# Reviewing changes to a nanobody against gamma-glutamylcyclotransferase

The target is gamma-glutamylcyclotransferase, or possibly one domain of it. The site is a mostly helical surface with adjoining loops, and the binder is a 122-residue nanobody.

Target sequence: MRSSTSIESVFVFGSNLAGRHGKGAALWARRHRGAIYGRGVGPQGRAYAIPTKDRQLRVLPLAIIRGYVGDFLAYARLRAEQRFEVTPIGCGLAGYRPDQIAPMFAGAPANVILPDAFRALLASRP

Starting nanobody: QVQLVESGGGVVQAGGSLRLSCAASGSNVIINTMAWYRQAPGNVRRLVAAIFSYIDIKNYEDSVRGRFTISRDNAENTVSLQMNSLKPEDTAIYYCNVYYFDFVEGKSLESWGQGTQVTVSS

The predicted pose of the binder on its target:
Amino acid sequence: MRSSTSIESVFVFGSNLAGRHGKGAALWARRHRGAIYGRGVGPQGRAYAIPTKDRQLRVLPLAIIRGYVGDFLAYARLRAEQRFEVTPIGCGLAGYRPDQIAPMFAGAPANVILPDAFRALLASRP
Amino acid sequence: QVQLVESGGGVVQAGGSLRLSCAASGSNVIINTMAWYRQAPGNVRRLVAAIFSYIDIKNYEDSVRGRFTISRDNAENTVSLQMNSLKPEDTAIYYCNVYYFDFVEGKSLESWGQGTQVTVSS
């Protein structure tokens, strides 16, 4: 039997399309999980960027964010051996409420770990 | 719901080429990922290649890297798989797959094509 092997977690954070990673979860990801300055979307290091703001740091519409969330879920589905820990993307500096963002994650694969608030909101749906 | 129409399979000699195509259609959906899987006799269905709508990443099974190219036409929601330098071990049923958000169901779902046979003879 192999010795205990920890499955490295991927930190999923809200970003801007320019990849500035200058504050909040994005800065933390750049400092601690290998997020890449200038890369605003997708996997980078031990992190994954979901854009919630454009290149000018203006908030993206919910419809656009949903597209990026969908790509993230599809990416995670293809990597069942990895664990993806999702932050409350869009609910910090971007200013959306959890009840506006959480529905985008409905049907997420098992290896996607959602914030408590998102899980609670998804569980209360009919 | 998403419907998928696959085409392009057939019989080819080793070293030859084939191009698979798959068109996706549906209402009240956003298609995120389009992919090709394959299943050889007696084996499980395995990912061959995947392409995403918003991130600039293409996934390939190791054994096809450099030989197969996945591409996507977003205007027509069509995915293609160009298969070059084909080998007998590429013989399988190839399935189109889409991962999408369904606004009626309120969640992400996937759909599968019916499959198209690719046979590579020595």

Numbering runs sequentially along each chain and follows no antibody scheme. The binder's three recognition loops, CDR1 to CDR3, meet the target helix spanning Arg66 to Leu78, and CDR3 also reaches target Ala106 and Arg125. All structures and binding outcomes here are computational estimates, and none has been measured. Each candidate is made from and compared with the current lead, initially the starting nanobody.

## Phe52His and Phe101Gly

Together, Phe52His in CDR2 and Phe101Gly in CDR3 are predicted to be very harmful, and neither is kept. In the lead, Phe52 rests against target Asp71, Ala74 and Tyr75, and Phe101 against target Arg66. The candidate cannot be placed reliably on the target. Lost nonpolar surface is a plausible cause, but the two effects cannot be separated.

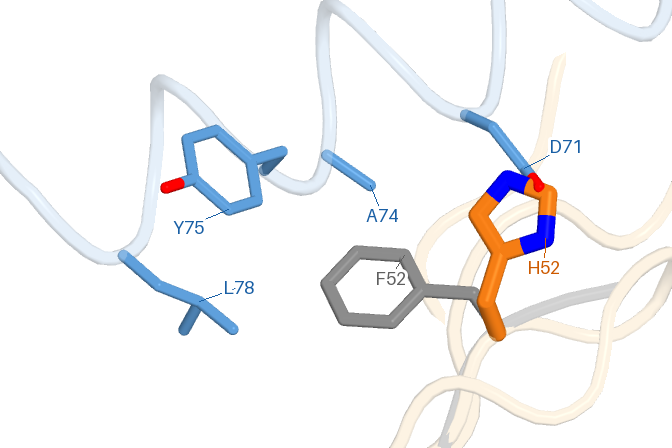
Phe52His laid onto the lead's pose near target Asp71, Ala74 and Tyr75, with the old side chain gray, the new one orange and target residues blue. Dashes in these pictures mark polar contacts in a single prediction; a bond that most other predictions lack is treated as absent in the text.

## Ile30Ala

Ile30Ala in CDR1 is predicted to be harmless but no help, so the lead stands. Ile30 only grazes target Arg66, and alanine makes no consistent contact. Binder Asn32 also loses its hydrogen bond to the target Gly67 backbone, suggesting that neither interaction is essential.

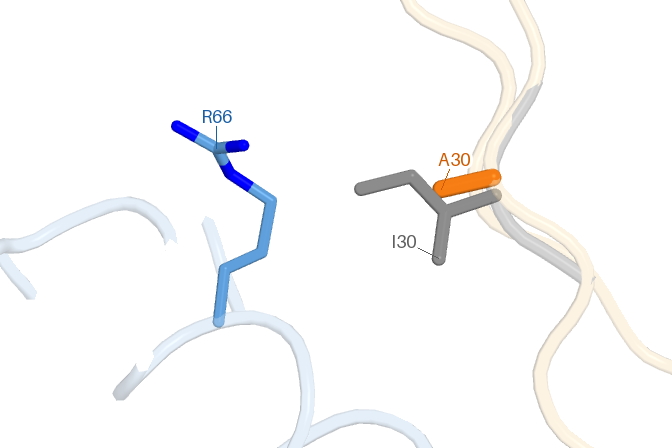
Ile30Ala beside target Arg66.

## Tyr99Ala

With Tyr99Ala in CDR3, the nanobody is predicted to bind far more weakly, and the change is dropped. The tyrosine lies against target Leu73, Ala74 and Arg77. Alanine probably leaves that patch uncovered, though no dependable model of the complex emerges.

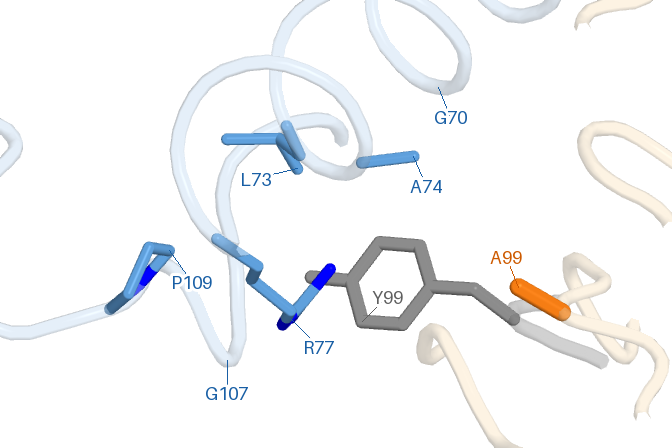
Tyr99Ala with target Leu73, Ala74 and Arg77.

## Tyr99Phe

The Tyr99Phe candidate is predicted to bind much more tightly and becomes the current lead. Phenylalanine touches the same target residues, Leu73, Ala74 and Arg77, so the contacts alone do not explain the gain. One inference is that this largely nonpolar patch suits the ring, while tyrosine's hydroxyl gives up water without finding a good partner.

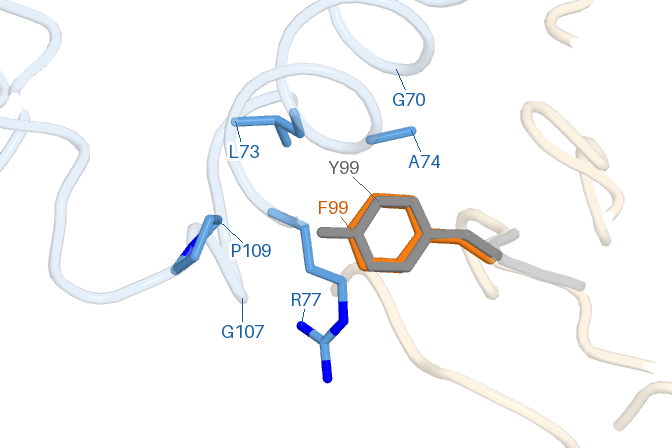
Tyr99Phe among target Gly70, Leu73, Ala74 and Arg77.

## Phe101Trp

Phe101Trp in CDR3 is computed to be neutral and is not adopted. The larger ring keeps the contact with target Arg66 and extends to target Met104, but the added surface brings no evident benefit.

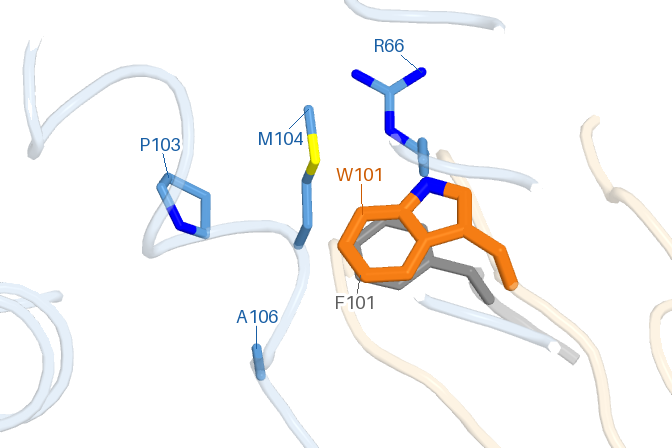
Phe101Trp near target Arg66 and Met104.

## Tyr54His

In CDR2, Tyr54His is computed to be unfavorable, so tyrosine stays. Histidine retains the contacts with target Gly67, Tyr68 and Asp71, including the backbone hydrogen bond to Asp71. Neighboring binder Ser53, however, loses its own backbone bond to that aspartate, which may contribute to the decline.

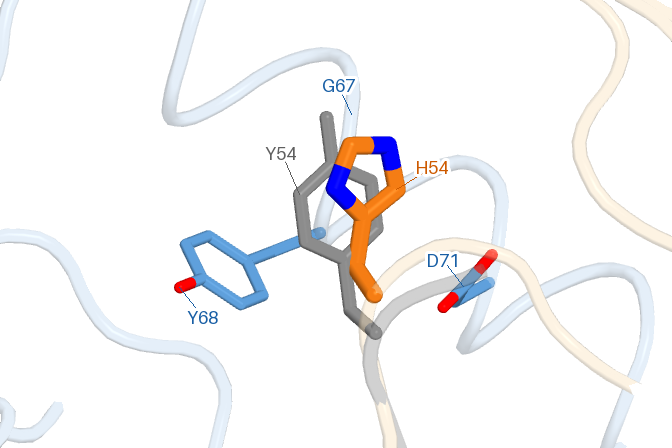
Tyr54His against target Gly67, Tyr68 and Asp71.

## Phe99Asp

The candidate carrying Phe99Asp is predicted to bind far worse and is set aside. Aspartate trades the ring's packing against target Leu73, Ala74 and Arg77 for a salt bridge to Arg77. Meanwhile, binder Glu110 loses its bridge to that arginine, and binder Asn32 its bond to target Gly67. The new charge appears merely to displace an existing partner while sacrificing nonpolar contact.

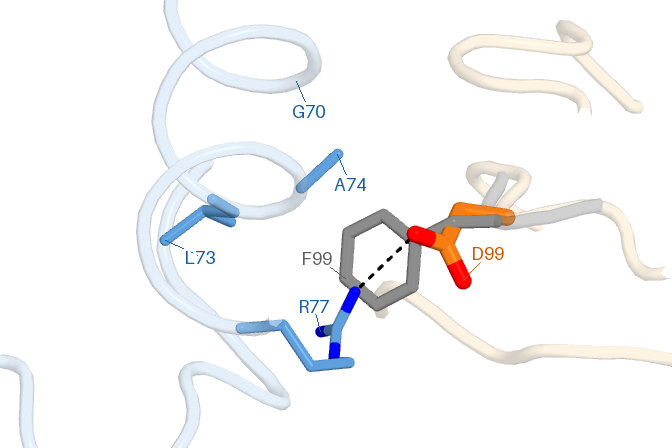
Phe99Asp facing target Leu73, Ala74 and Arg77.

## Ala50Arg

Ala50Arg in CDR2 is predicted to be severely harmful, and the lead is unchanged. Alanine makes only glancing contact with target Leu78, and the arginine version has no trustworthy placement. There may be too little room here for a long, charged side chain.

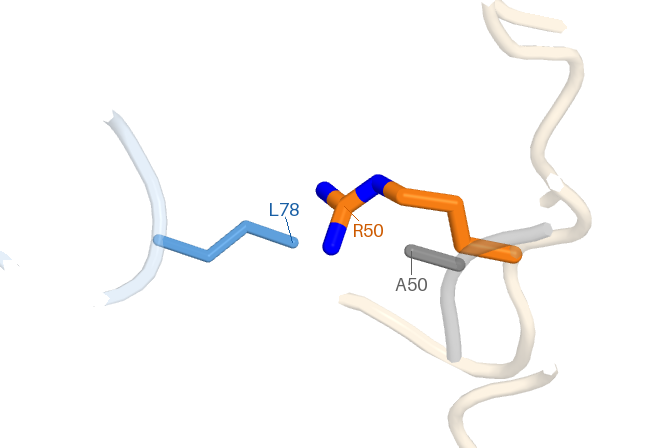
Ala50Arg next to target Leu78.

## Ser108Ile

Ser108Ile in CDR3 is computed to be strongly unfavorable and is discarded. Ser108 shares a backbone-to-backbone hydrogen bond with target Ala106, whereas with isoleucine the binding arrangement is uncertain. A bulky, branched side chain might crowd the interface or distort the loop that presents this bond.

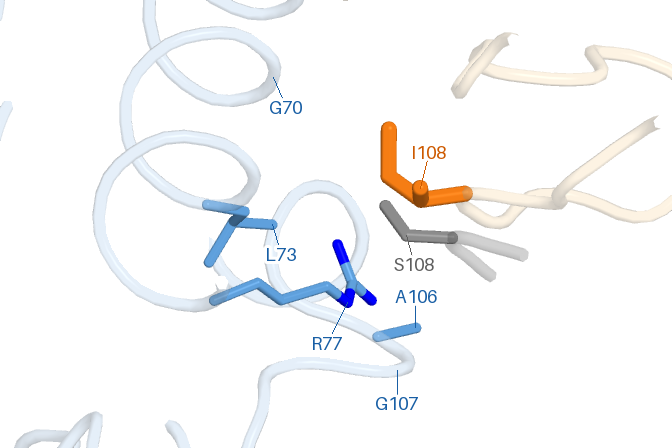
Ser108Ile near target Leu73, Arg77 and Ala106.

## Ile30Glu and Lys107Arg

Combining Ile30Glu in CDR1 with Lys107Arg in CDR3 gives a candidate that is predicted to bind better, and both changes join Phe99 in the current lead. Glu30 turns a packing contact with target Arg66 into a salt bridge. Arg107 keeps lysine's contact with target Ala106 and adds target Gly107, while binder Asn32 loses its bond to target Gly67. The charge pairing, the broader contact or both could be responsible.

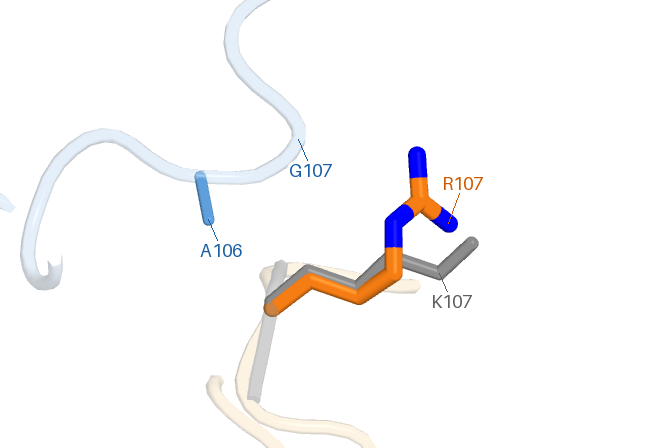
Lys107Arg alongside target Ala106 and Gly107.

## Phe101Val and Glu110Lys

The CDR3 pair Phe101Val and Glu110Lys is predicted to be highly harmful and goes no further. In the current lead, Phe101 touches target Arg66 and Met104, and Glu110 pairs with target Arg77. The candidate yields no reliable complex. Lysine could repel the arginine and valine could fall short of the ring's partners, but neither is tested alone.

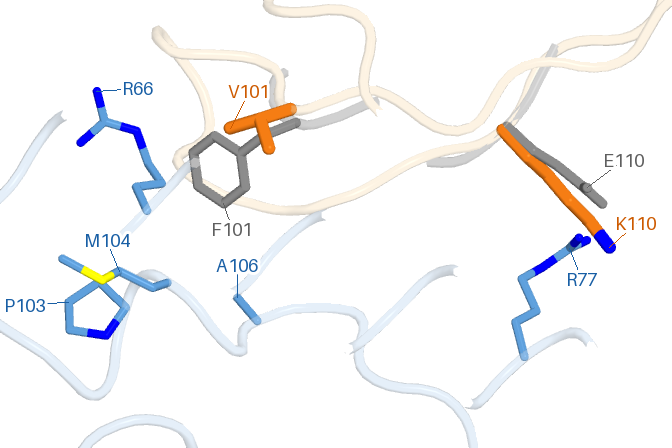
Phe101Val and Glu110Lys laid onto the lead's pose near target Arg66, Arg77 and Met104.

## Tyr54Asn

With Tyr54Asn, the binder is predicted to bind more weakly, so the lead holds. Asparagine preserves tyrosine's contacts and adds hydrogen bonds to target Asp71 and the target Gly67 backbone. Nearby, binder Ser53 loses its bond to Asp71, binder Thr33 leaves target Ala74, and binder Ile55 shifts from target Tyr75 to Val41 and Asp71. The extra bonds seemingly fail to repay the lost ring and this rearrangement.

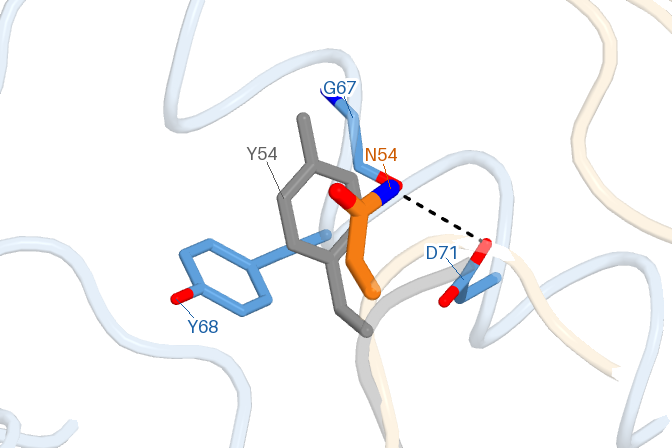
Tyr54Asn with target Gly67, Tyr68 and Asp71.

## Phe99Tyr and Arg107Lys

Restoring two starting residues through Phe99Tyr and Arg107Lys is computed to be unfavorable, and neither is retained. Tyr99 meets the same target residues as phenylalanine, while Lys107 keeps target Ala106 but loses Gly107. The result fits the earlier preference for Phe99 without isolating either change.

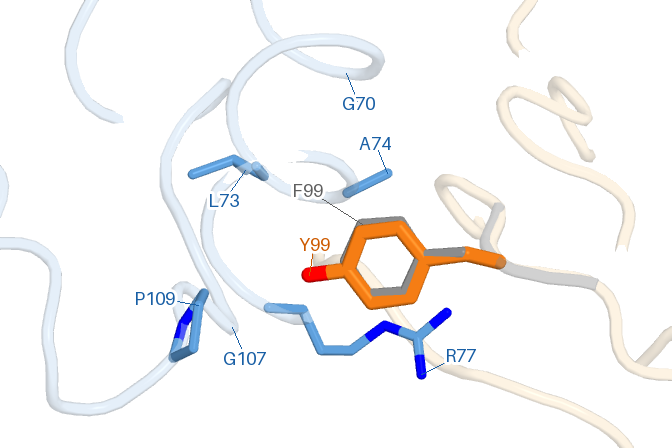
Phe99Tyr beside target Leu73, Ala74 and Arg77.

## Phe52Tyr and Tyr54Ser

A candidate with Phe52Tyr and Tyr54Ser in CDR2 is predicted to bind much worse and is dropped. Tyr52 still meets target Asp71, Ala74 and Tyr75. Ser54 keeps the backbone bond to target Asp71, but its packing shrinks to target Tyr68 alone. Binder Ser53 gains a hydrogen bond to Asp71. The cost may come from the missing ring at 54, the added hydroxyl at 52, or both.

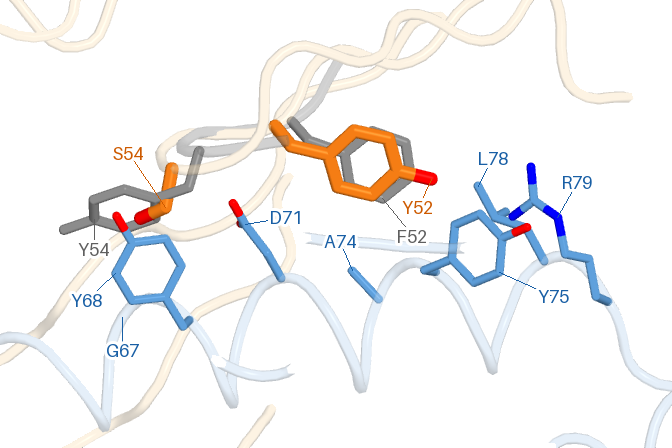
Phe52Tyr and Tyr54Ser along target Tyr68, Asp71, Ala74 and Tyr75.

## Tyr54His with Glu30 and Arg107 present

On this lead, Tyr54His is predicted to bind about as well, and it is not taken up. Histidine again preserves tyrosine's contacts. This time binder Ser53 keeps its bond to target Asp71, while binder Glu30 loses its bridge to target Arg66. That difference may explain the milder outcome, and it suggests that a change's effect depends on the surrounding sequence.

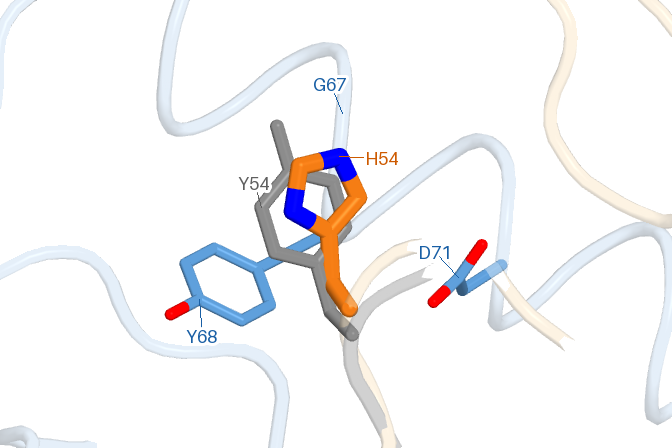
Tyr54His near target Gly67, Tyr68 and Asp71.

## Phe101Tyr

Predicted binding is essentially unchanged by Phe101Tyr, so phenylalanine remains. The ring still contacts target Arg66 and Met104, and tyrosine adds a hydrogen bond to the target Pro103 backbone. That bond may only replace one the hydroxyl would otherwise make with water.

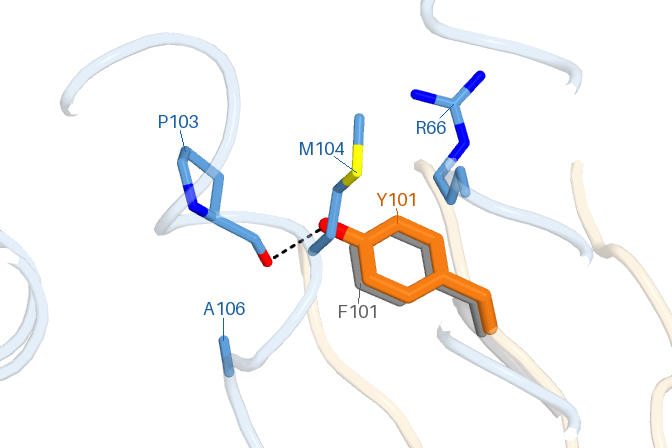
Phe101Tyr with target Arg66, Pro103 and Met104.

## Thr33Met

Thr33Met in CDR1 is predicted to be helpful and enters the current lead. Methionine keeps threonine's contact with target Ala74 and reaches target Leu78, plausibly covering more of the helix's nonpolar face. Binder Asn32 regains its bond to target Gly67 and now both touches and hydrogen-bonds to target Asp71. These gains apparently outweigh losing binder Glu30's bridge to target Arg66 and binder Ile55's contact with target Tyr75.

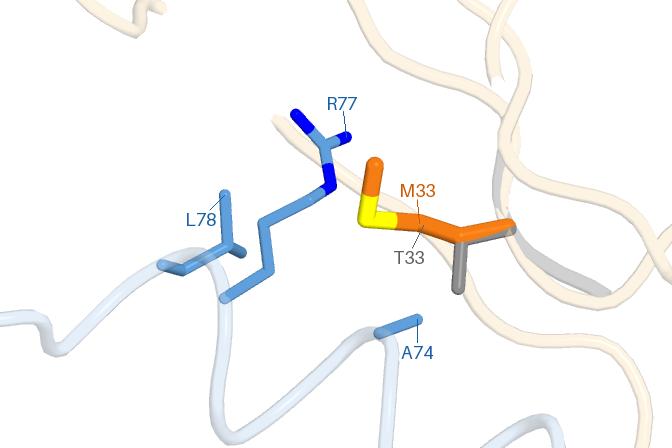
Thr33Met against target Ala74, Arg77 and Leu78.

## Gly106Gln

Gly106Gln in CDR3 is computed to make little difference and is left out. Either residue bonds to target Arg125 through its backbone, which probably explains why the side chain adds nothing.

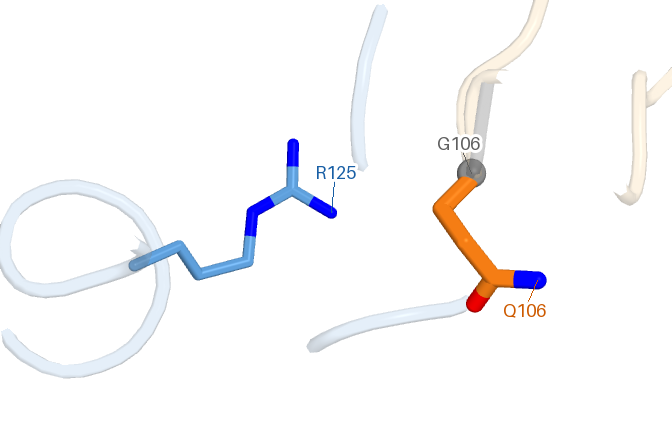
Gly106Gln beside target Arg125.

## The design with Ile30Glu, Thr33Met, Tyr99Phe and Lys107Arg

The best design overall carries these four changes. It is predicted to bind far better than the starting nanobody, and its interface is modelled with confidence.

Final sequence: QVQLVESGGGVVQAGGSLRLSCAASGSNVEINMMAWYRQAPGNVRRLVAAIFSYIDIKNYEDSVRGRFTISRDNAENTVSLQMNSLKPEDTAIYYCNVFYFDFVEGRSLESWGQGTQVTVSS

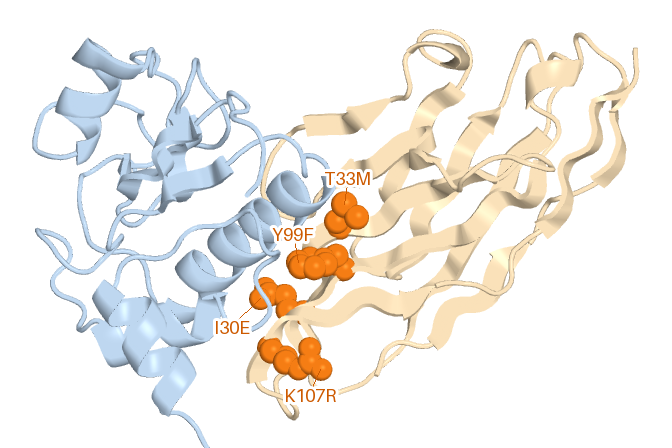
The whole final complex, with the target pale blue, the binder pale orange and the changed side chains as orange spheres.

## What this target wants from a binder

The predictions favor nonpolar coverage of target Leu73, Ala74 and Leu78. Phenylalanine at binder position 99 is the clearest preference, well ahead of tyrosine, alanine and aspartate. Binder Met33 extends that coverage, alongside Phe52 and framework Leu47.

Around target Asp71, the favored models keep backbone hydrogen bonds from binder positions 53 to 55, and nothing tried at 54 improves on tyrosine. Binder position 101 accepts phenylalanine, tyrosine or tryptophan about equally. The predictions also support keeping binder Ser108, Glu110 opposite target Arg77, and Glu30 with Arg107 as a pair, although Glu30's salt bridge is absent from the final model.

They argue against arginine at binder position 50, isoleucine at 108, and giving up interface rings for smaller residues, even when the exchange offers a new hydrogen bond or salt bridge.